# Fitting a nanobody to a CopG family regulator

A leucine on one of the target's helices sits amid a cluster of nanobody side chains, with charged residues on either side. The target is a CopG family transcriptional regulator from Frankiaceae, or possibly one domain of it.

Target: MAVQTEIPRERVSYYLSKPIIDAVERLTLELSLELGKRVTKADVVDGLLTLGLDQRAKLVREIRKSKGL

Starting nanobody: QVQLQESGGGLVQAGGSLRLSCAGSGRLSSADLIAWFRQAPGKEREFVSSILVSKNSTVYRDSVKGRFTIARDNAANAVYLQMNSLKPEDTAVYYCAAYRESLDRHYWGQGTQVTVSS

A model of the two together, with the target as the first chain:
Amino acid sequence: MAVQTEIPRERVSYYLSKPIIDAVERLTLELSLELGKRVTKADVVDGLLTLGLDQRAKLVREIRKSKGL
Amino acid sequence: QVQLQESGGGLVQAGGSLRLSCAGSGRLSSADLIAWFRQAPGKEREFVSSILVSKNSTVYRDSVKGRFTIARDNAANAVYLQMNSLKPEDTAVYYCAAYRESLDRHYWGQGTQVTVSS
């Protein structure tokens, strides 16, 4: 796999629901095992957001659901 | 040498059941995650089920949910995968695996063959 130019990272904080926090923790451990290399919570969050940013219609539906709209 | 050892595989008819066992040479309760994976010929290894040790909580791949159950037995230092309602699609080599996050250590068994005939 080709190495790409390192992208700058910044520390940010968000309040997330408990089920999401727990899922990210579990995924971090599962993917570390599956890939045979340490995976961080940052790696998981970056990956999930990268996959999700193309899903505008689904995201709108999820947010409507969480807000009772 | 190998720290995890699977057993319990074999040939079974569709609709049948098998229980896979995973014995550890070290304490499995010190792992953060214990999991089962499987690999069918010509396919990539895929996740089947895991147990998060600190919370004793389990997850399953969608295709096995309701049919497979992962469980720990601390006294026996073992983890089990109860497989019910087996289908030919479940045919694969099944691997037990464990991860210790603080040490960044990955442990894999050698695998046990499960063959489900139609």

All structures and outcomes here are a model's predictions, unverified by experiment. Numbering runs sequentially along each chain, not by an antibody scheme. Each candidate is compared with the template, the best design so far. Substitutions are always in the nanobody, and target residues are marked as such.

## 1. S50D

Problem: S50 in CDR2 hydrogen-bonds to target R26 and E30. Does S50D show enhanced predicted affinity?

Solution: No, comparable, so the template stays. Aspartate forms a salt bridge with target R26 but sits near the like charge of E30, and the effects may cancel.

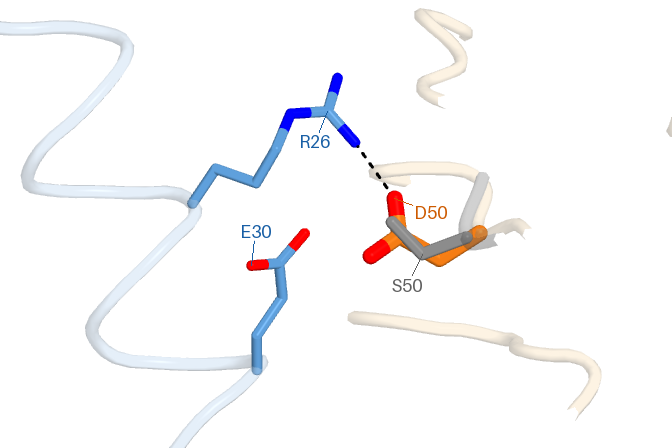
S50D beside target R26 and E30, with the old side chain gray, the new one orange and target residues blue. These views use one predicted model apiece and draw its polar contacts as dashes; the discussion ignores those that don't recur across predictions.

## 2. A35P and L52I

Problem: A35 in CDR1 grazes target L33, and L52 in CDR2 grazes target R26 and L29. Is this candidate a stronger binder?

Solution: No, it is predicted to be weaker, with no reliable placement. Proline may disturb the backbone, but either substitution could be responsible.

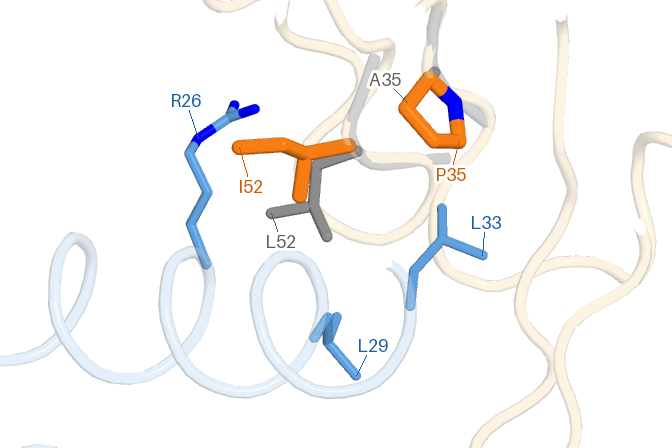
A35P and L52I, overlaid on the template's pose, with target R26, L29 and L33.

## 3. T58A

Problem: T58 in CDR2 only brushes target R26. How does T58A look for binding?

Solution: Unremarkable, with predicted binding about unchanged, and it is not kept. Alanine is equally peripheral, which probably explains this, although K55 loses its salt bridge to target E25.

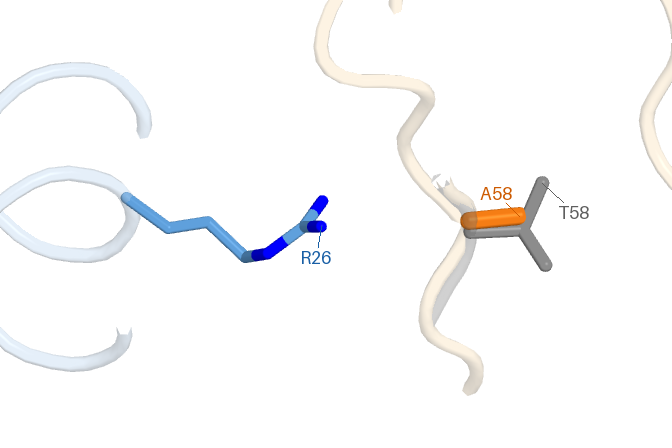
T58A near target R26.

## 4. L33F and K55D

Problem: The nanobody's L33, in CDR1, rests against target L29 and E30. K55 in CDR2 forms salt bridges with target D22 and E25, near the like-charged K18. What verdict would you give this pair?

Solution: Unfavourable; predicted binding goes down, and the pose is uncertain. Aspartate may repel the two acids, or phenylalanine may crowd the helix.

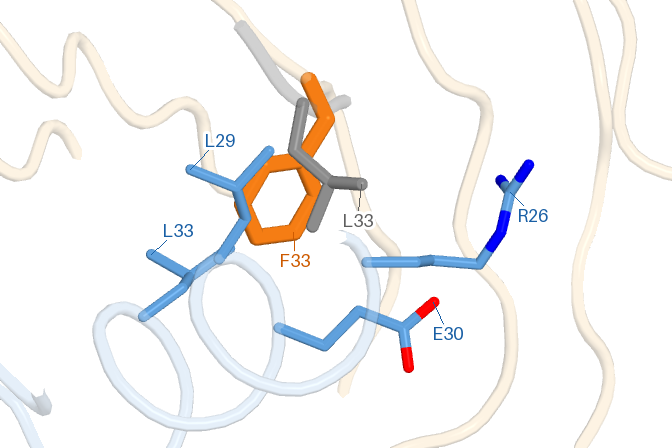
L33F with target R26, L29, E30 and L33.

## 5. V59H and E101K

Problem: V59 in CDR2 leans on target R26. E101 in CDR3 touches target L29 and makes a backbone hydrogen bond with R38. Does this pair damage the interface?

Solution: No, it likely benefits binding and becomes the template. H59 hydrogen-bonds to target R26, while S50 and S57 stop doing so. K101 keeps the glutamate's contacts, and H106 gains a hydrogen bond to the backbone of target G36. This candidate cannot separate the two substitutions' contributions.

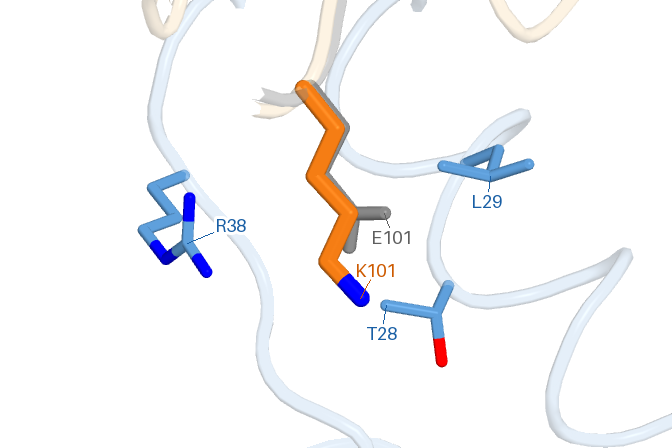
E101K with target T28, L29 and R38.

## 6. K55N and H59W

Problem: K55 pairs with target D22 and E25, and H59 hydrogen-bonds to target R26. Do these substitutions enhance predicted affinity?

Solution: No, it is diminished, and no dependable pose emerges. Asparagine cannot form salt bridges and tryptophan lacks histidine's acceptor nitrogen, so either could hurt.

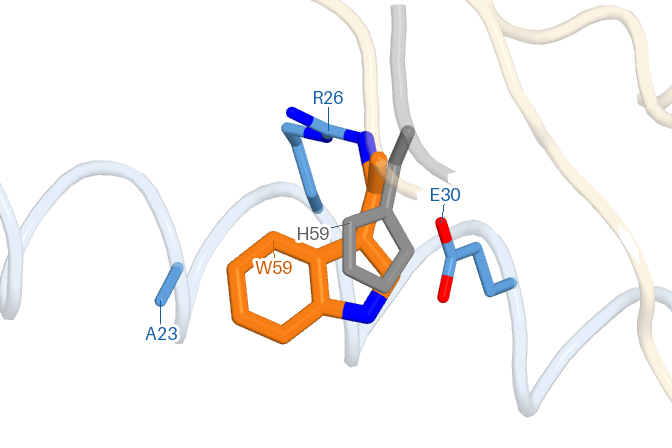
H59W with target A23, R26 and E30.

## 7. A31L and L52V

Problem: A31 in CDR1 has no consistent target contact, and L52 just reaches target L29. Is this candidate a stronger binder?

Solution: Yes, it is predicted to be stronger and becomes the template. V52 packs against target R26, while L31 still lacks a steady contact. H106 shifts its hydrogen bond from the backbone of target G36 to that of S32 and gains contact with target L33. The nanobody may seat better, though neither substitution is tested alone.

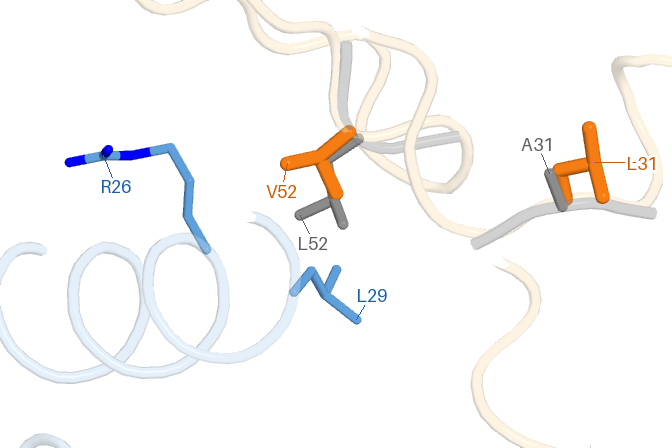
L52V and A31L with target R26 and L29.

## 8. A97I

Problem: A97 in CDR3 lies against target L33. How does A97I look for binding?

Solution: Very poor; predicted binding deteriorates sharply, leaving no trustworthy pose. Target L33 is already surrounded by nanobody side chains, so branched isoleucine probably has no room.

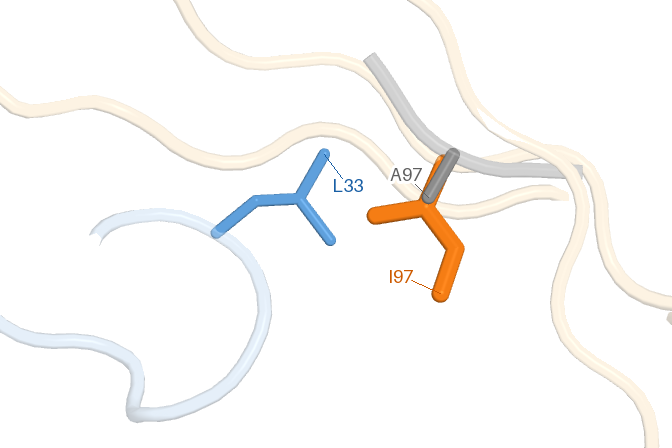
A97I beside target L33.

## 9. Y99F and K101S

Problem: Y99 in CDR3 covers target L29, S32 and L33. K101 touches target L29 and makes a backbone hydrogen bond with R38. What is your verdict?

Solution: Unfavourable; modelled binding goes down. F99 retains the ring's contacts, whereas S101 hardly reaches target L29 and loses the hydrogen bond. That suggests the shorter serine is the cause, though tyrosine's hydroxyl could also matter.

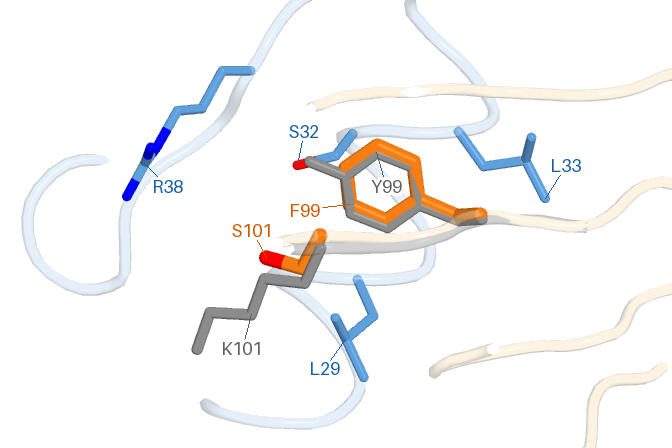
Y99F and K101S with target L29, S32, L33 and R38.

## 10. S50Q and D104E

Problem: S50 hydrogen-bonds to target E30, and D104 in CDR3 rests on target R38. Would these substitutions damage the interface?

Solution: Yes, binding likely suffers badly, and the model cannot place the nanobody with confidence. Both side chains grow longer, and either may overfill its space.

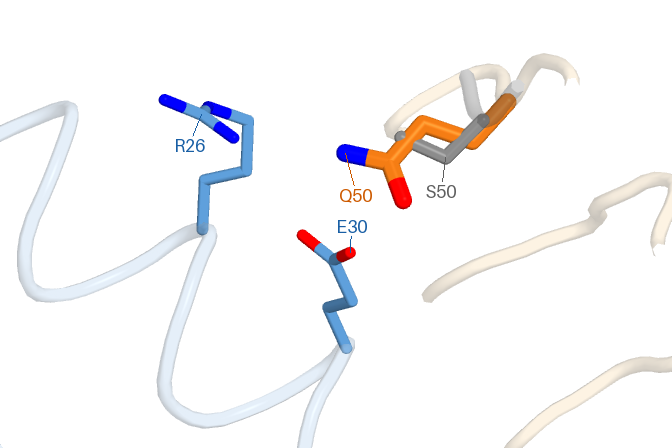
S50Q with target R26 and E30.

## 11. H59Y and Y99L

Problem: H59 hydrogen-bonds to target R26, and Y99 spans target L29, S32 and L33. Does this candidate show enhanced predicted affinity?

Solution: No, diminished. Y59 touches target R26 without the hydrogen bond, L99 reaches only target L29, and H106 loses its bond to target S32. Any of these losses could contribute.

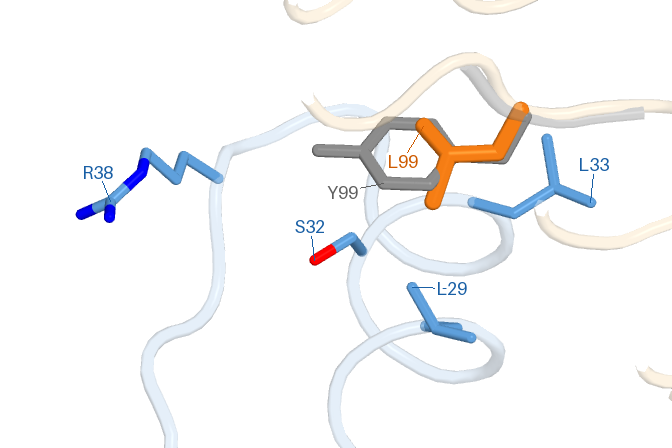
Y99L with target L29, S32, L33 and R38.

## 12. H59V

Problem: H59 both packs against and hydrogen-bonds to target R26. Does restoring valine give a stronger binder?

Solution: No, a weaker one is predicted. Valine keeps the packing but cannot hydrogen-bond. This lone substitution shows that histidine contributes, probably by accepting a hydrogen bond from the arginine.

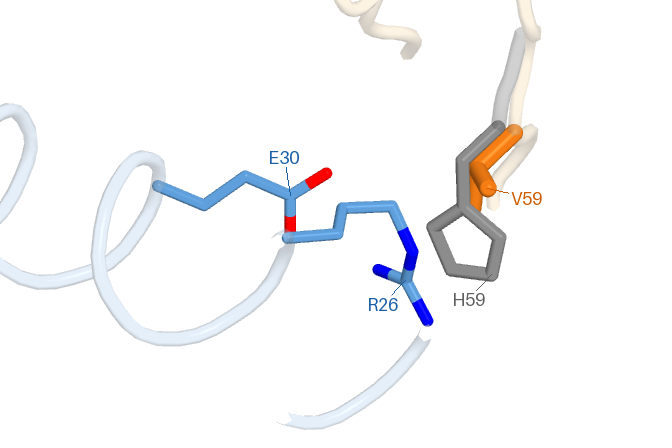
H59V with target R26 and E30.

## 13. H106R

Problem: H106 in CDR3 hydrogen-bonds to the backbone of target S32 and touches target L33 and G36. How does H106R look?

Solution: Promising: predicted binding improves, making this the template. Arginine keeps those contacts and adds target K37. Its length probably lets it follow the target loop while still donating to the backbone.

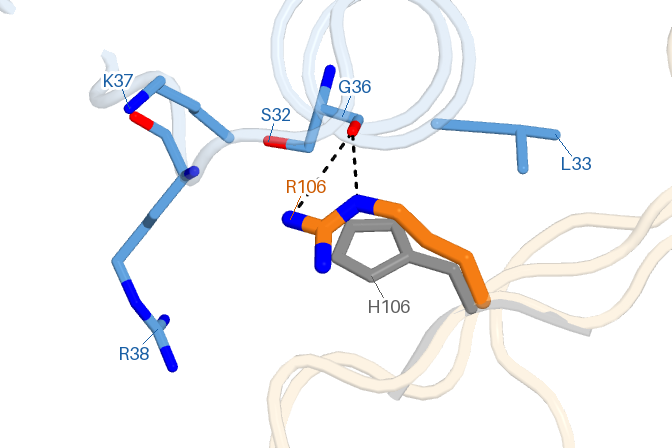
H106R with target S32, L33, G36, K37 and R38.

## 14. Y99N and D104E

Problem: Y99 lies across target L29, S32 and L33, and D104 meets target R38. What verdict does this pair earn?

Solution: Strongly unfavourable; predicted binding plunges, with no settled pose. Small, polar asparagine probably covers the leucines poorly. However, D104E also features in the steep drop of candidate 10, so it remains a suspect.

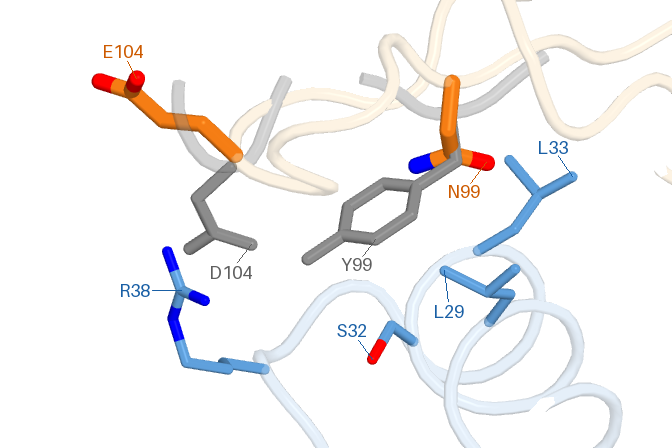
Y99N and D104E, overlaid on the template's pose, with target L29, S32, L33 and R38.

## 15. D104N and R106H

Problem: D104 touches target R38, while R106 runs from target S32 and L33 to G36 and K37. Does this pair harm the interface?

Solution: Yes, binding likely suffers. N104 still touches target R38, but H106 falls short of target K37. Undoing H106R could explain the decline, though losing the negative charge at 104 may add to it.

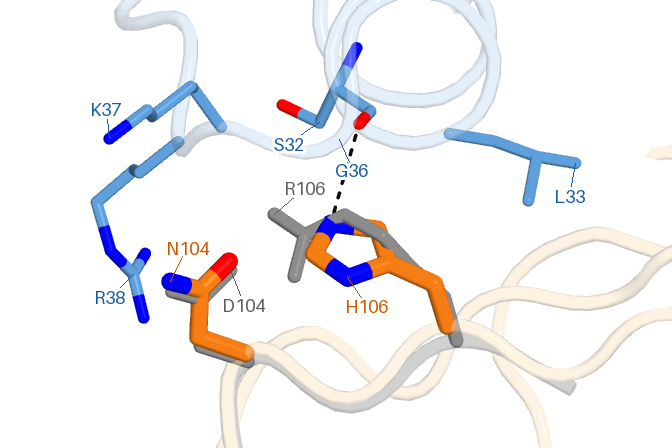
R106H and D104N with target S32, L33, G36, K37 and R38.

## 16. L33W and H59D

Problem: The nanobody's L33 now contacts target L29, E30 and L33, and H59 hydrogen-bonds to target R26. Is predicted affinity enhanced?

Solution: No, greatly diminished. W33 keeps the leucine's partners, but D59 makes neither a hydrogen bond nor a salt bridge with target R26. F47 and S50 both lose target E30, perhaps because tryptophan wedges the surfaces apart or aspartate repels that acid.

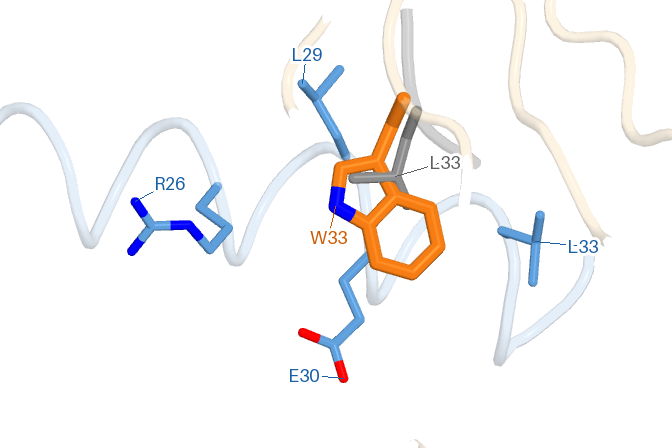
L33W with target R26, L29, E30 and L33.

## What this target wants

The best design is candidate 13, carrying A31L, L52V, V59H, E101K and H106R. It is predicted to bind far better than the start, with moderate confidence in the interface.

Final nanobody: QVQLQESGGGLVQAGGSLRLSCAGSGRLSSLDLIAWFRQAPGKEREFVSSIVVSKNSTHYRDSVKGRFTIARDNAANAVYLQMNSLKPEDTAVYYCAAYRKSLDRRYWGQGTQVTVSS

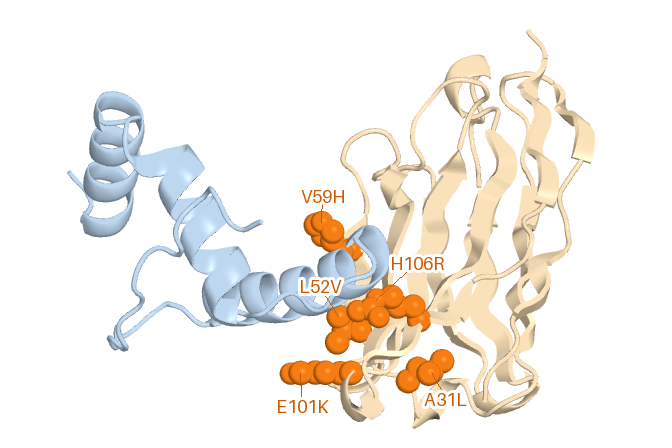
The final complex, with the target pale blue, the nanobody pale orange and substituted side chains as orange spheres.

The predictions favor a snug hydrophobic cover over target L29 and L33: leucine at nanobody position 33, small alanine at 97 and a broad ring at 99, supported by framework F37 and W108. Around it, they favor histidine at 59 and valine at 52 against target R26, serine at 50 for target E30, and lysine at 55 for target D22 and E25. Along the target loop, they favor arginine at 106, with a long side chain at 101 and aspartate at 104 beside target R38.

The clearest things to avoid are extra bulk at 97 and losing the hydrogen bond at 59. Larger side chains at 33, glutamine at 50, glutamate at 104, proline at 35, and loss of the charge at 55 or the ring at 99 also look unfavourable, though each appears only alongside another substitution.